User: How does this 75-residue minibinder sit on its target, an antitoxin VbhA domain-containing protein from Paracoccus?

Target: MSIPTLSAFTDDQLREAYAFQVRQGYRGDMGRTAAAMALLEDDGTIADDDMIERLAAEIGRAVEESGAHD

Starting design: QRRRRRRRLRLLLLALFDRALKAARRALRNGVPPEEVREALVDIITAATSEPEDIEEFTENIDNFIRVWEEEQRQ

Here is the predicted structure of the unmutated complex.
């Protein structure tokens, strides 16, 4: 992974990761962050703090773009 | 730097919390009362951090976790 890449995950993967965390009882920023951490851990990526926060932001974008507002 | 260290500590706390929630789900399924599970989760968080912002945020998520589980039992 030679770029600050969030392109490794499809929007569907991002949305599903968040939905799983919400079903576990997370909410808000903690849910997005937990989803980001889980995705990177499952991918085997050794993530730093910036990567986690950027992926959490991408999760927020993908959830918002789905058109299913909460 | 202090901000970077604080951010890292928060992420480590979240990782601990995620593991604690998995154990909490097992306890709930085994019949441990929700109020006892809540107290245990709060104890874990307050033992792991003294930052008021973190304690407040994680406690709100603990309360939501218990609420979600109790709602699932009604279904």
């Amino acid at each position: 992974m030679s770029i600050p890449t969030l392109s490794a995950f499809t929007d569907d993967q991002l949305r599903e990761a968040y939905a799983f965390q919400v079903r576990q009882g997370y909410r808000g920023d903690m849910g997005r962050t937990a989803a980001a951490m889980a995705l990177l851990e499952d991918d085997g990526t050794i993530a730093d703090d910036d990567m986690i926060e950027r992926l959490a932001a991408e999760i927020g974008r993908a959830v918002e773009e789905s058109g299913a507002h909460d | 730097q202090r901000r970077r260290r604080r951010r890292r500590l928060r992420l480590l706390l979240l990782a601990l919390f995620d593991r604690a929630l998995k154990a909490a789900r097992r306890a709930l399924r085994n019949g441990v009362p929700p109020e006892e599970v809540r107290e245990a989760l709060v104890d874990i968080i307050t033992a792991a951090t003294s930052e008021p912002e973190d304690i407040e945020e994680f406690t709100e998520n603990i309360d939501n976790f218990i609420r979600v589980w109790e709602e699932e039992q009604r279904q």

Advisor: It has no reliably predicted position on the target, so no contacts can be assigned to it. All structures and binding changes discussed here are computed rather than measured. Each variant is compared with the parent, meaning the best design so far.

User: Does L14K make the binder–target association less stable?

Advisor: Yes, the predicted association is less stable. The swap replaces a hydrophobic leucine in the binder's first helix with a charged lysine. Neither version docks convincingly, so contacts cannot explain the loss.

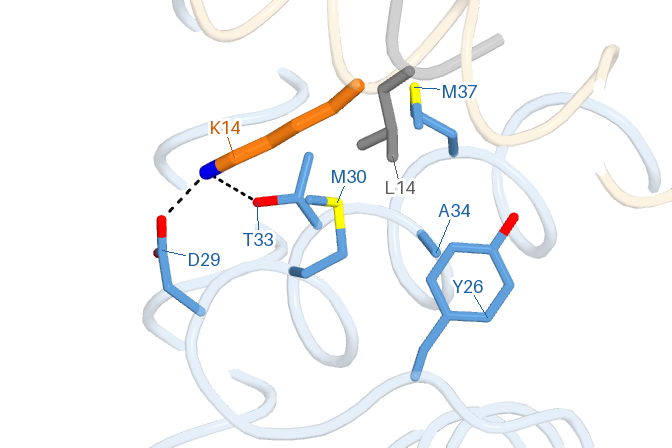
L14K near target Met30, Thr33 and Met37, with the old side chain gray, the new one orange and target residues blue. Only one of the repeated predictions is pictured each time, with dashes for its possible hydrogen bonds; the text counts only contacts that most of the models share.

User: What is your best estimate: does L21P strengthen, weaken or preserve binding?

Advisor: It weakens it, by this estimate. The placement remains uncertain, but proline lacks the backbone NH that a helix uses for hydrogen bonding, so it may disrupt the binder's first helix.

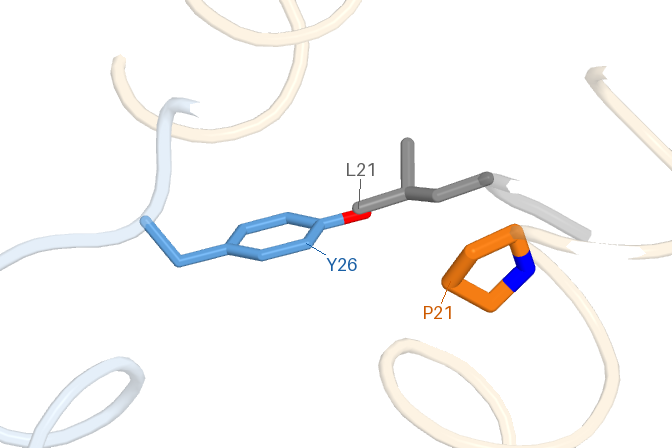
L21P, shown with target Tyr26.

User: Is the F65L variant a stronger binder than the parent, or a weaker one?

Advisor: A weaker one, as modelled. An aromatic ring in the binder's third helix gives way to a smaller, branched side chain. Without a dependable pose for either design, the cause is unclear.

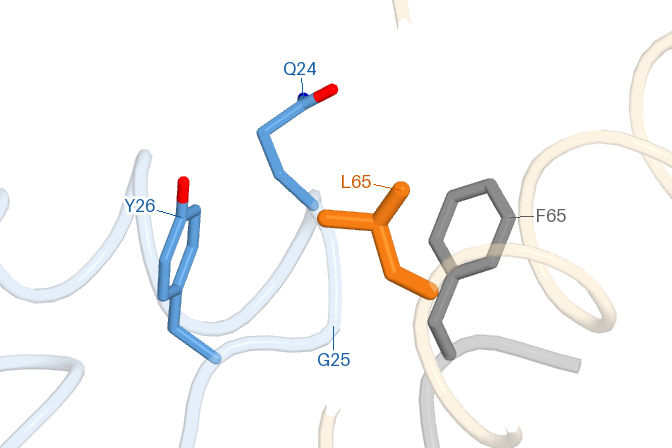
F65L, shown with target Gln24, Gly25 and Tyr26.

User: How would you describe the impact of N64D on binding?

Advisor: Negative, according to the prediction. A neutral amide on the binder's third helix becomes a negative charge of similar size. Again, there are no trustworthy contacts to interpret.

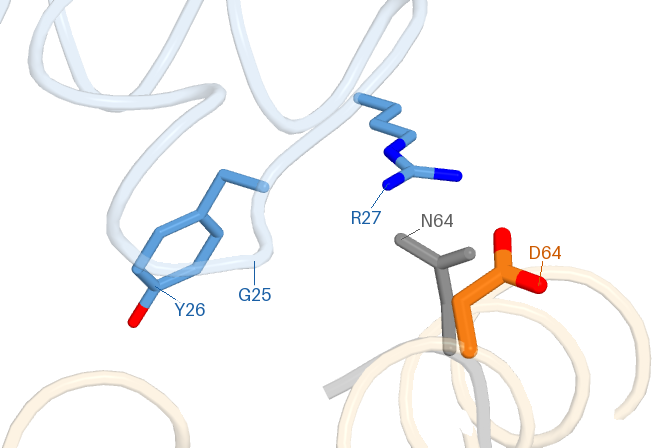
N64D, shown with target Gly25, Tyr26 and Arg27.

User: Give me a call on F17Y: keep, cut, or indifferent?

Advisor: Keep; predicted binding improves greatly, and this becomes the parent. The binder now takes a well-defined position, with Tyr17 on its first helix resting against the target's loop residue Tyr26 and helical Met30. The swap adds only a hydroxyl, which may suit a partly exposed spot while the ring packs, though no specific hydrogen bond accounts for the gain.

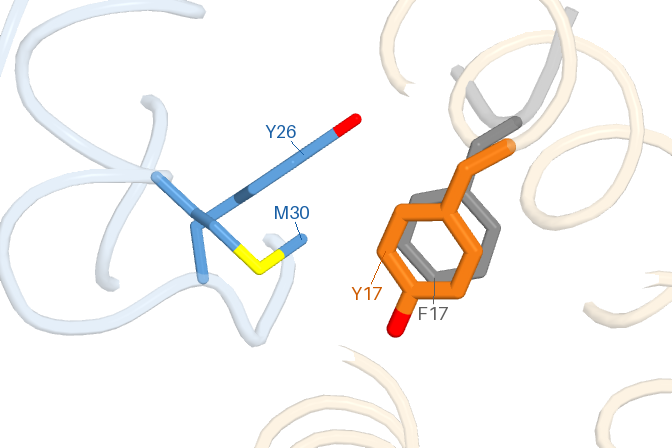
F17Y, shown with target Tyr26 and Met30.

User: Does R10F make the association less stable?

Advisor: Yes, it is computed to be less stable. Arg10, on the binder's first helix, only grazes target Met30, whereas phenylalanine packs against it. The added packing apparently does not make up for losing a flexible, positively charged side chain.

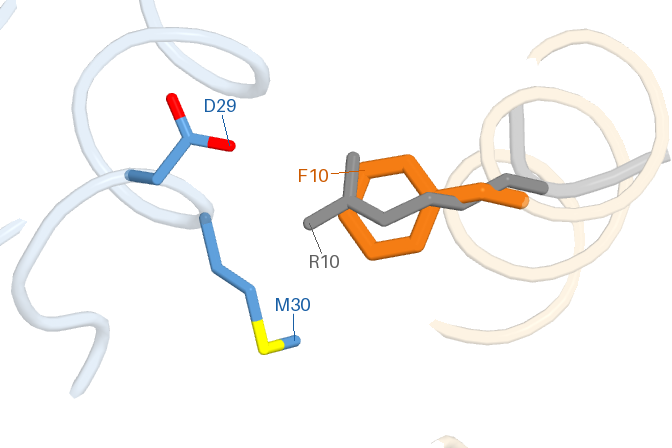
R10F, shown with target Asp29 and Met30.

User: Would you estimate that N61W strengthens, weakens or preserves binding?

Advisor: It weakens it sharply, by this estimate. Asn61, on the binder's third helix, hydrogen-bonds to the backbone of target Arg27 and lies against Met30. With tryptophan, the binder loses its defined placement. The bulky ring probably cannot reproduce the small amide's fit against the target loop.

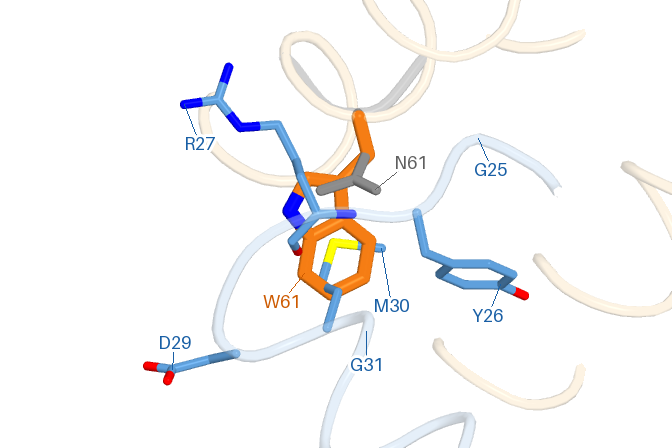
N61W laid onto the parent's pose, with target Tyr26, Arg27, Asp29 and Met30.

User: Which better describes the N61I variant: stronger than the parent, or weaker?

Advisor: Much weaker, in the prediction, and it too lacks a settled pose. Isoleucine is far smaller than tryptophan, but its side chain cannot hydrogen-bond to the target's Arg27 backbone. Together, the two swaps suggest that asparagine's polar contact matters, beyond its size.

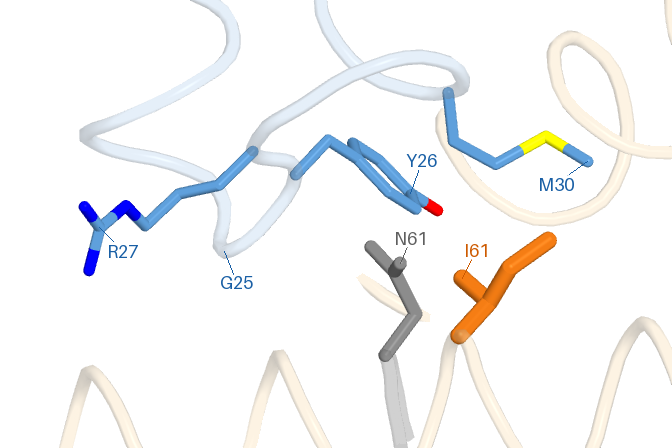
N61I, shown with target Gly25, Tyr26, Arg27 and Met30.

User: What impact does D18Y have on binding?

Advisor: A strongly negative one is predicted. Asp18, on the binder's first helix, forms a hydrogen bond with target Tyr26, and the tyrosine variant cannot be placed with confidence. A short carboxylate seems suited to accepting that bond, whereas tyrosine holds its oxygen much farther out.

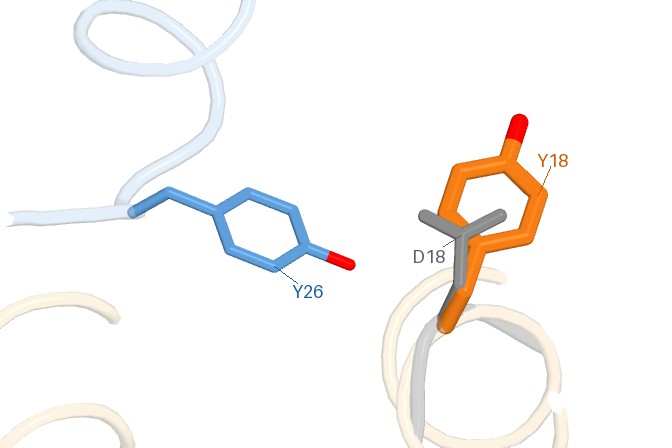
D18Y laid onto the parent's pose, with target Tyr26.

User: Your call on E57I: keep, cut, or indifferent?

Advisor: Cut; modelled binding worsens greatly. Glu57, on the binder's third helix, leans on target Met30, and with isoleucine the docking becomes uncertain. A hydrophobic residue might seem a natural partner for methionine, so this contact alone does not explain the result. Glutamate's longer reach or greater preference for helices may matter.

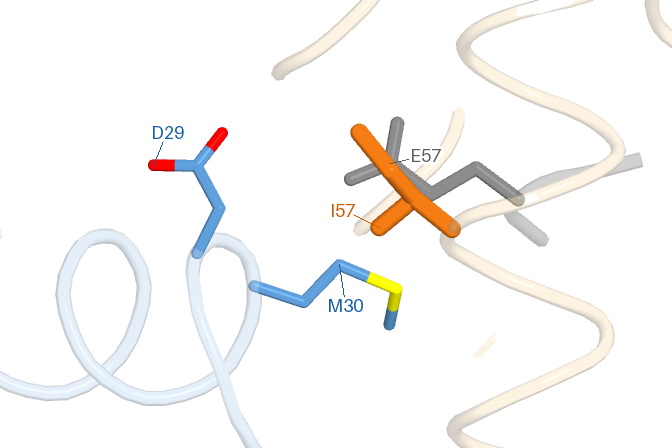
E57I, shown with target Asp29 and Met30.

User: Does F58W destabilize the association?

Advisor: Yes, it is predicted to be far less stable. Phe58, also on the binder's third helix, contacts target Met30, while tryptophan leaves no reliable pose. Several binder side chains gather around that methionine, so there may be no room for a larger ring.

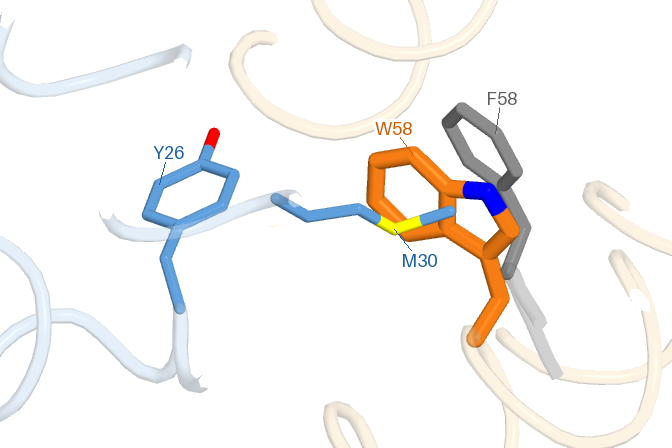
F58W, shown with target Tyr26 and Met30.

User: What is your estimate for L14I: does it strengthen, weaken or preserve binding?

Advisor: It strengthens it, by this estimate, and joins F17Y in the parent. Binder Leu14 touches Thr33 and Met37 on a target helix; isoleucine keeps both and adds Met30. Nearby, binder Leu11 gains contact with target Met37 and Glu53. Isoleucine is the same size as leucine but branches closer to the backbone, so the benefit probably comes from shape.

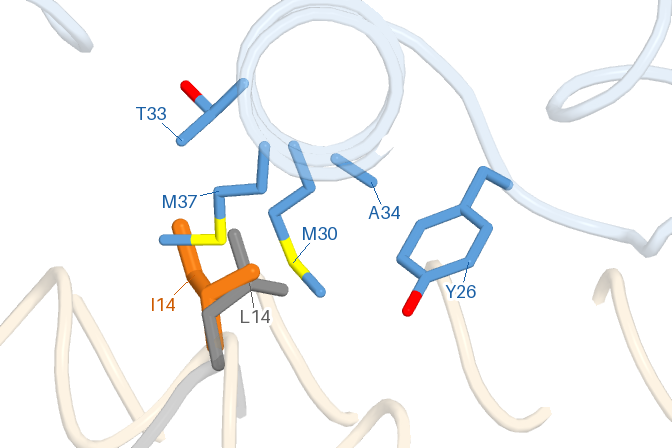
L14I, shown with target Met30, Thr33 and Met37.

User: On this parent, does R10F give a stronger binder or a weaker one?

Advisor: A weaker one, as computed. Binder Arg10 now forms a salt bridge with target Asp29. Phenylalanine trades that for packing against Asp29 and Met30, and binder Leu11 loses touch with target Glu53. The swap loses on both parents, which suggests that a positive charge suits this acidic spot better than a nonpolar ring.

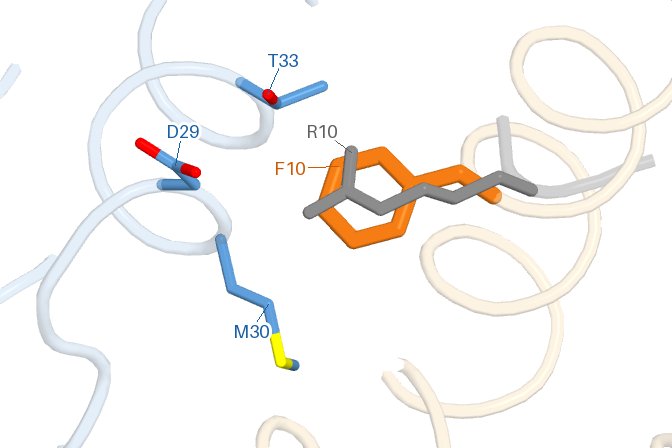
R10F, shown with target Asp29, Met30 and Thr33.

User: How would you describe the impact of Y17F?

Advisor: Negative, going by the prediction, so binder Tyr17 stays. Both rings lie against target Tyr26 and Met30, so the contacts do not explain the difference. Still, the reversal supports the value of the hydroxyl, even with binder Ile14 in place.

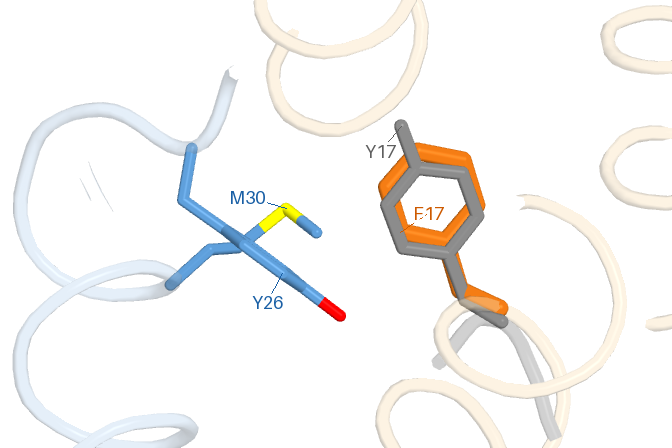
Y17F, shown with target Tyr26 and Met30.

User: Keep, cut, or indifferent on L11Y?

Advisor: Keep; expected binding improves, and the swap enters the parent. Leu11, on the binder's first helix, contacts target Met37, Asp49 and Glu53. Tyrosine retains these and also reaches Thr33 and Ile52. Binder Arg7 gains packing against target Asp49 and Asp50, plus a salt bridge with Glu53. A broad ring with a polar tip plausibly suits this boundary between hydrophobic and acidic surface.

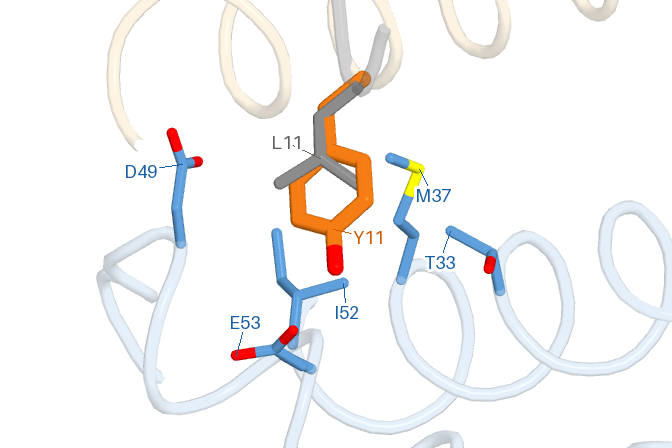
L11Y, shown with target Thr33, Met37, Asp49, Ile52 and Glu53.

User: Does D18F make the association less stable?

Advisor: Yes, far less stable, as modelled. Binder Asp18's hydrogen bond to target Tyr26 gives way to a ring pressed against Tyr26, Met30, Ala34 and Met37, and the binder shifts position. Its Arg8 gains a salt bridge with target Glu53, while its Leu12 and Ile14 meet target Asp49 and Asp29, respectively. However, its Arg7 loses packing against target Asp49 and Asp50, along with a salt bridge to Asp50. Both aromatic swaps at position 18 fare badly, suggesting that the aspartate's hydrogen bond helps hold the binder in register.

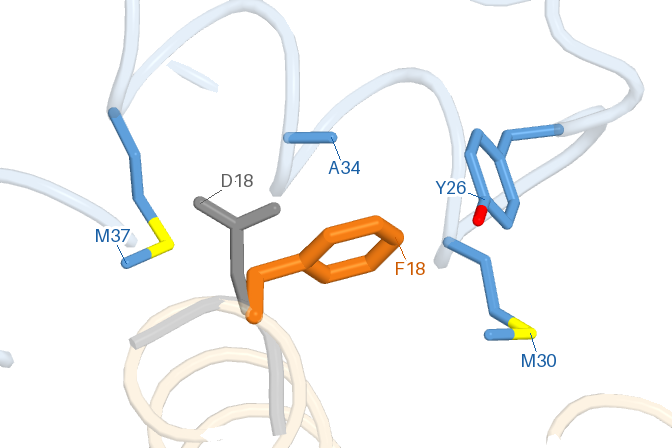
D18F with the parent laid onto the new pose, showing target Tyr26, Met30, Ala34 and Met37.

User: Which design comes out best overall?

Advisor: The one carrying F17Y, L14I and L11Y. It is predicted to bind far better than the starting design, with a confidently modelled interface.

Final design: QRRRRRRRLRYLLIALYDRALKAARRALRNGVPPEEVREALVDIITAATSEPEDIEEFTENIDNFIRVWEEEQRQ

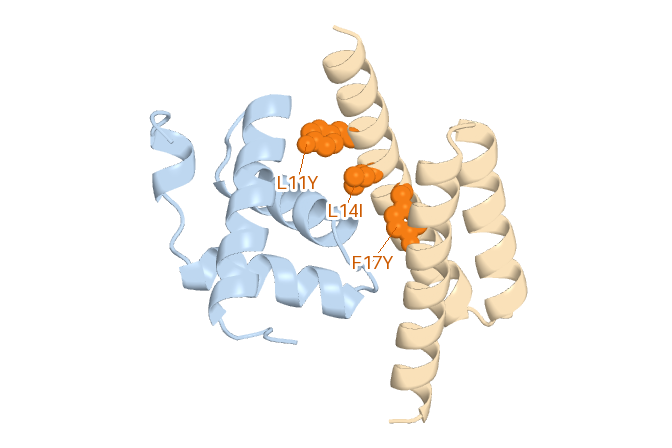
The whole final complex, with the target pale blue, the binder pale orange and the side chains changed by L11Y, L14I and F17Y as orange spheres.

User: What does this target want from a binder?

Advisor: The predictions favor closely fitted packing over the target's Tyr26, Met30, Thr33 and Met37. On the binder's first helix, that means tyrosine at 17 against target Tyr26 and Met30, isoleucine at 14 against Thr33 and Met37, and tyrosine at 11 extending toward Ile52 and its acidic neighbors. Binder Leu21 also covers target Tyr26, while Glu57 and Phe58 on the binder's third helix meet Met30. Glutamate is favored over isoleucine at 57 despite the like charge of nearby target Asp29.

They also favor short polar side chains along the target's loop: binder Asp18 hydrogen-bonding to Tyr26, Asn61 to the Arg27 backbone, and Asn64 to the Gly25 backbone. Positive charges match the acidic patches, with binder Arg10 pairing with target Asp29, and binder Arg7 with Asp50 and Glu53. Binder Arg25 hydrogen-bonds to target Gln24 and binder Val68 rests on Gly25, although no swap tests those positions or Arg7 directly.

On the binder, the predictions argue against aromatic rings at 10 or 18, hydrophobic replacements at 57 or 61, a larger ring at 58, and removing the hydroxyl at 17. Lysine at 14, proline at 21, aspartate at 64 and leucine at 65 are also disfavored, though that evidence comes from designs with uncertain poses. Extra contacts alone are a poor guide here: the predicted gains come from refining side chains that are already hydrophobic while leaving the polar contacts intact.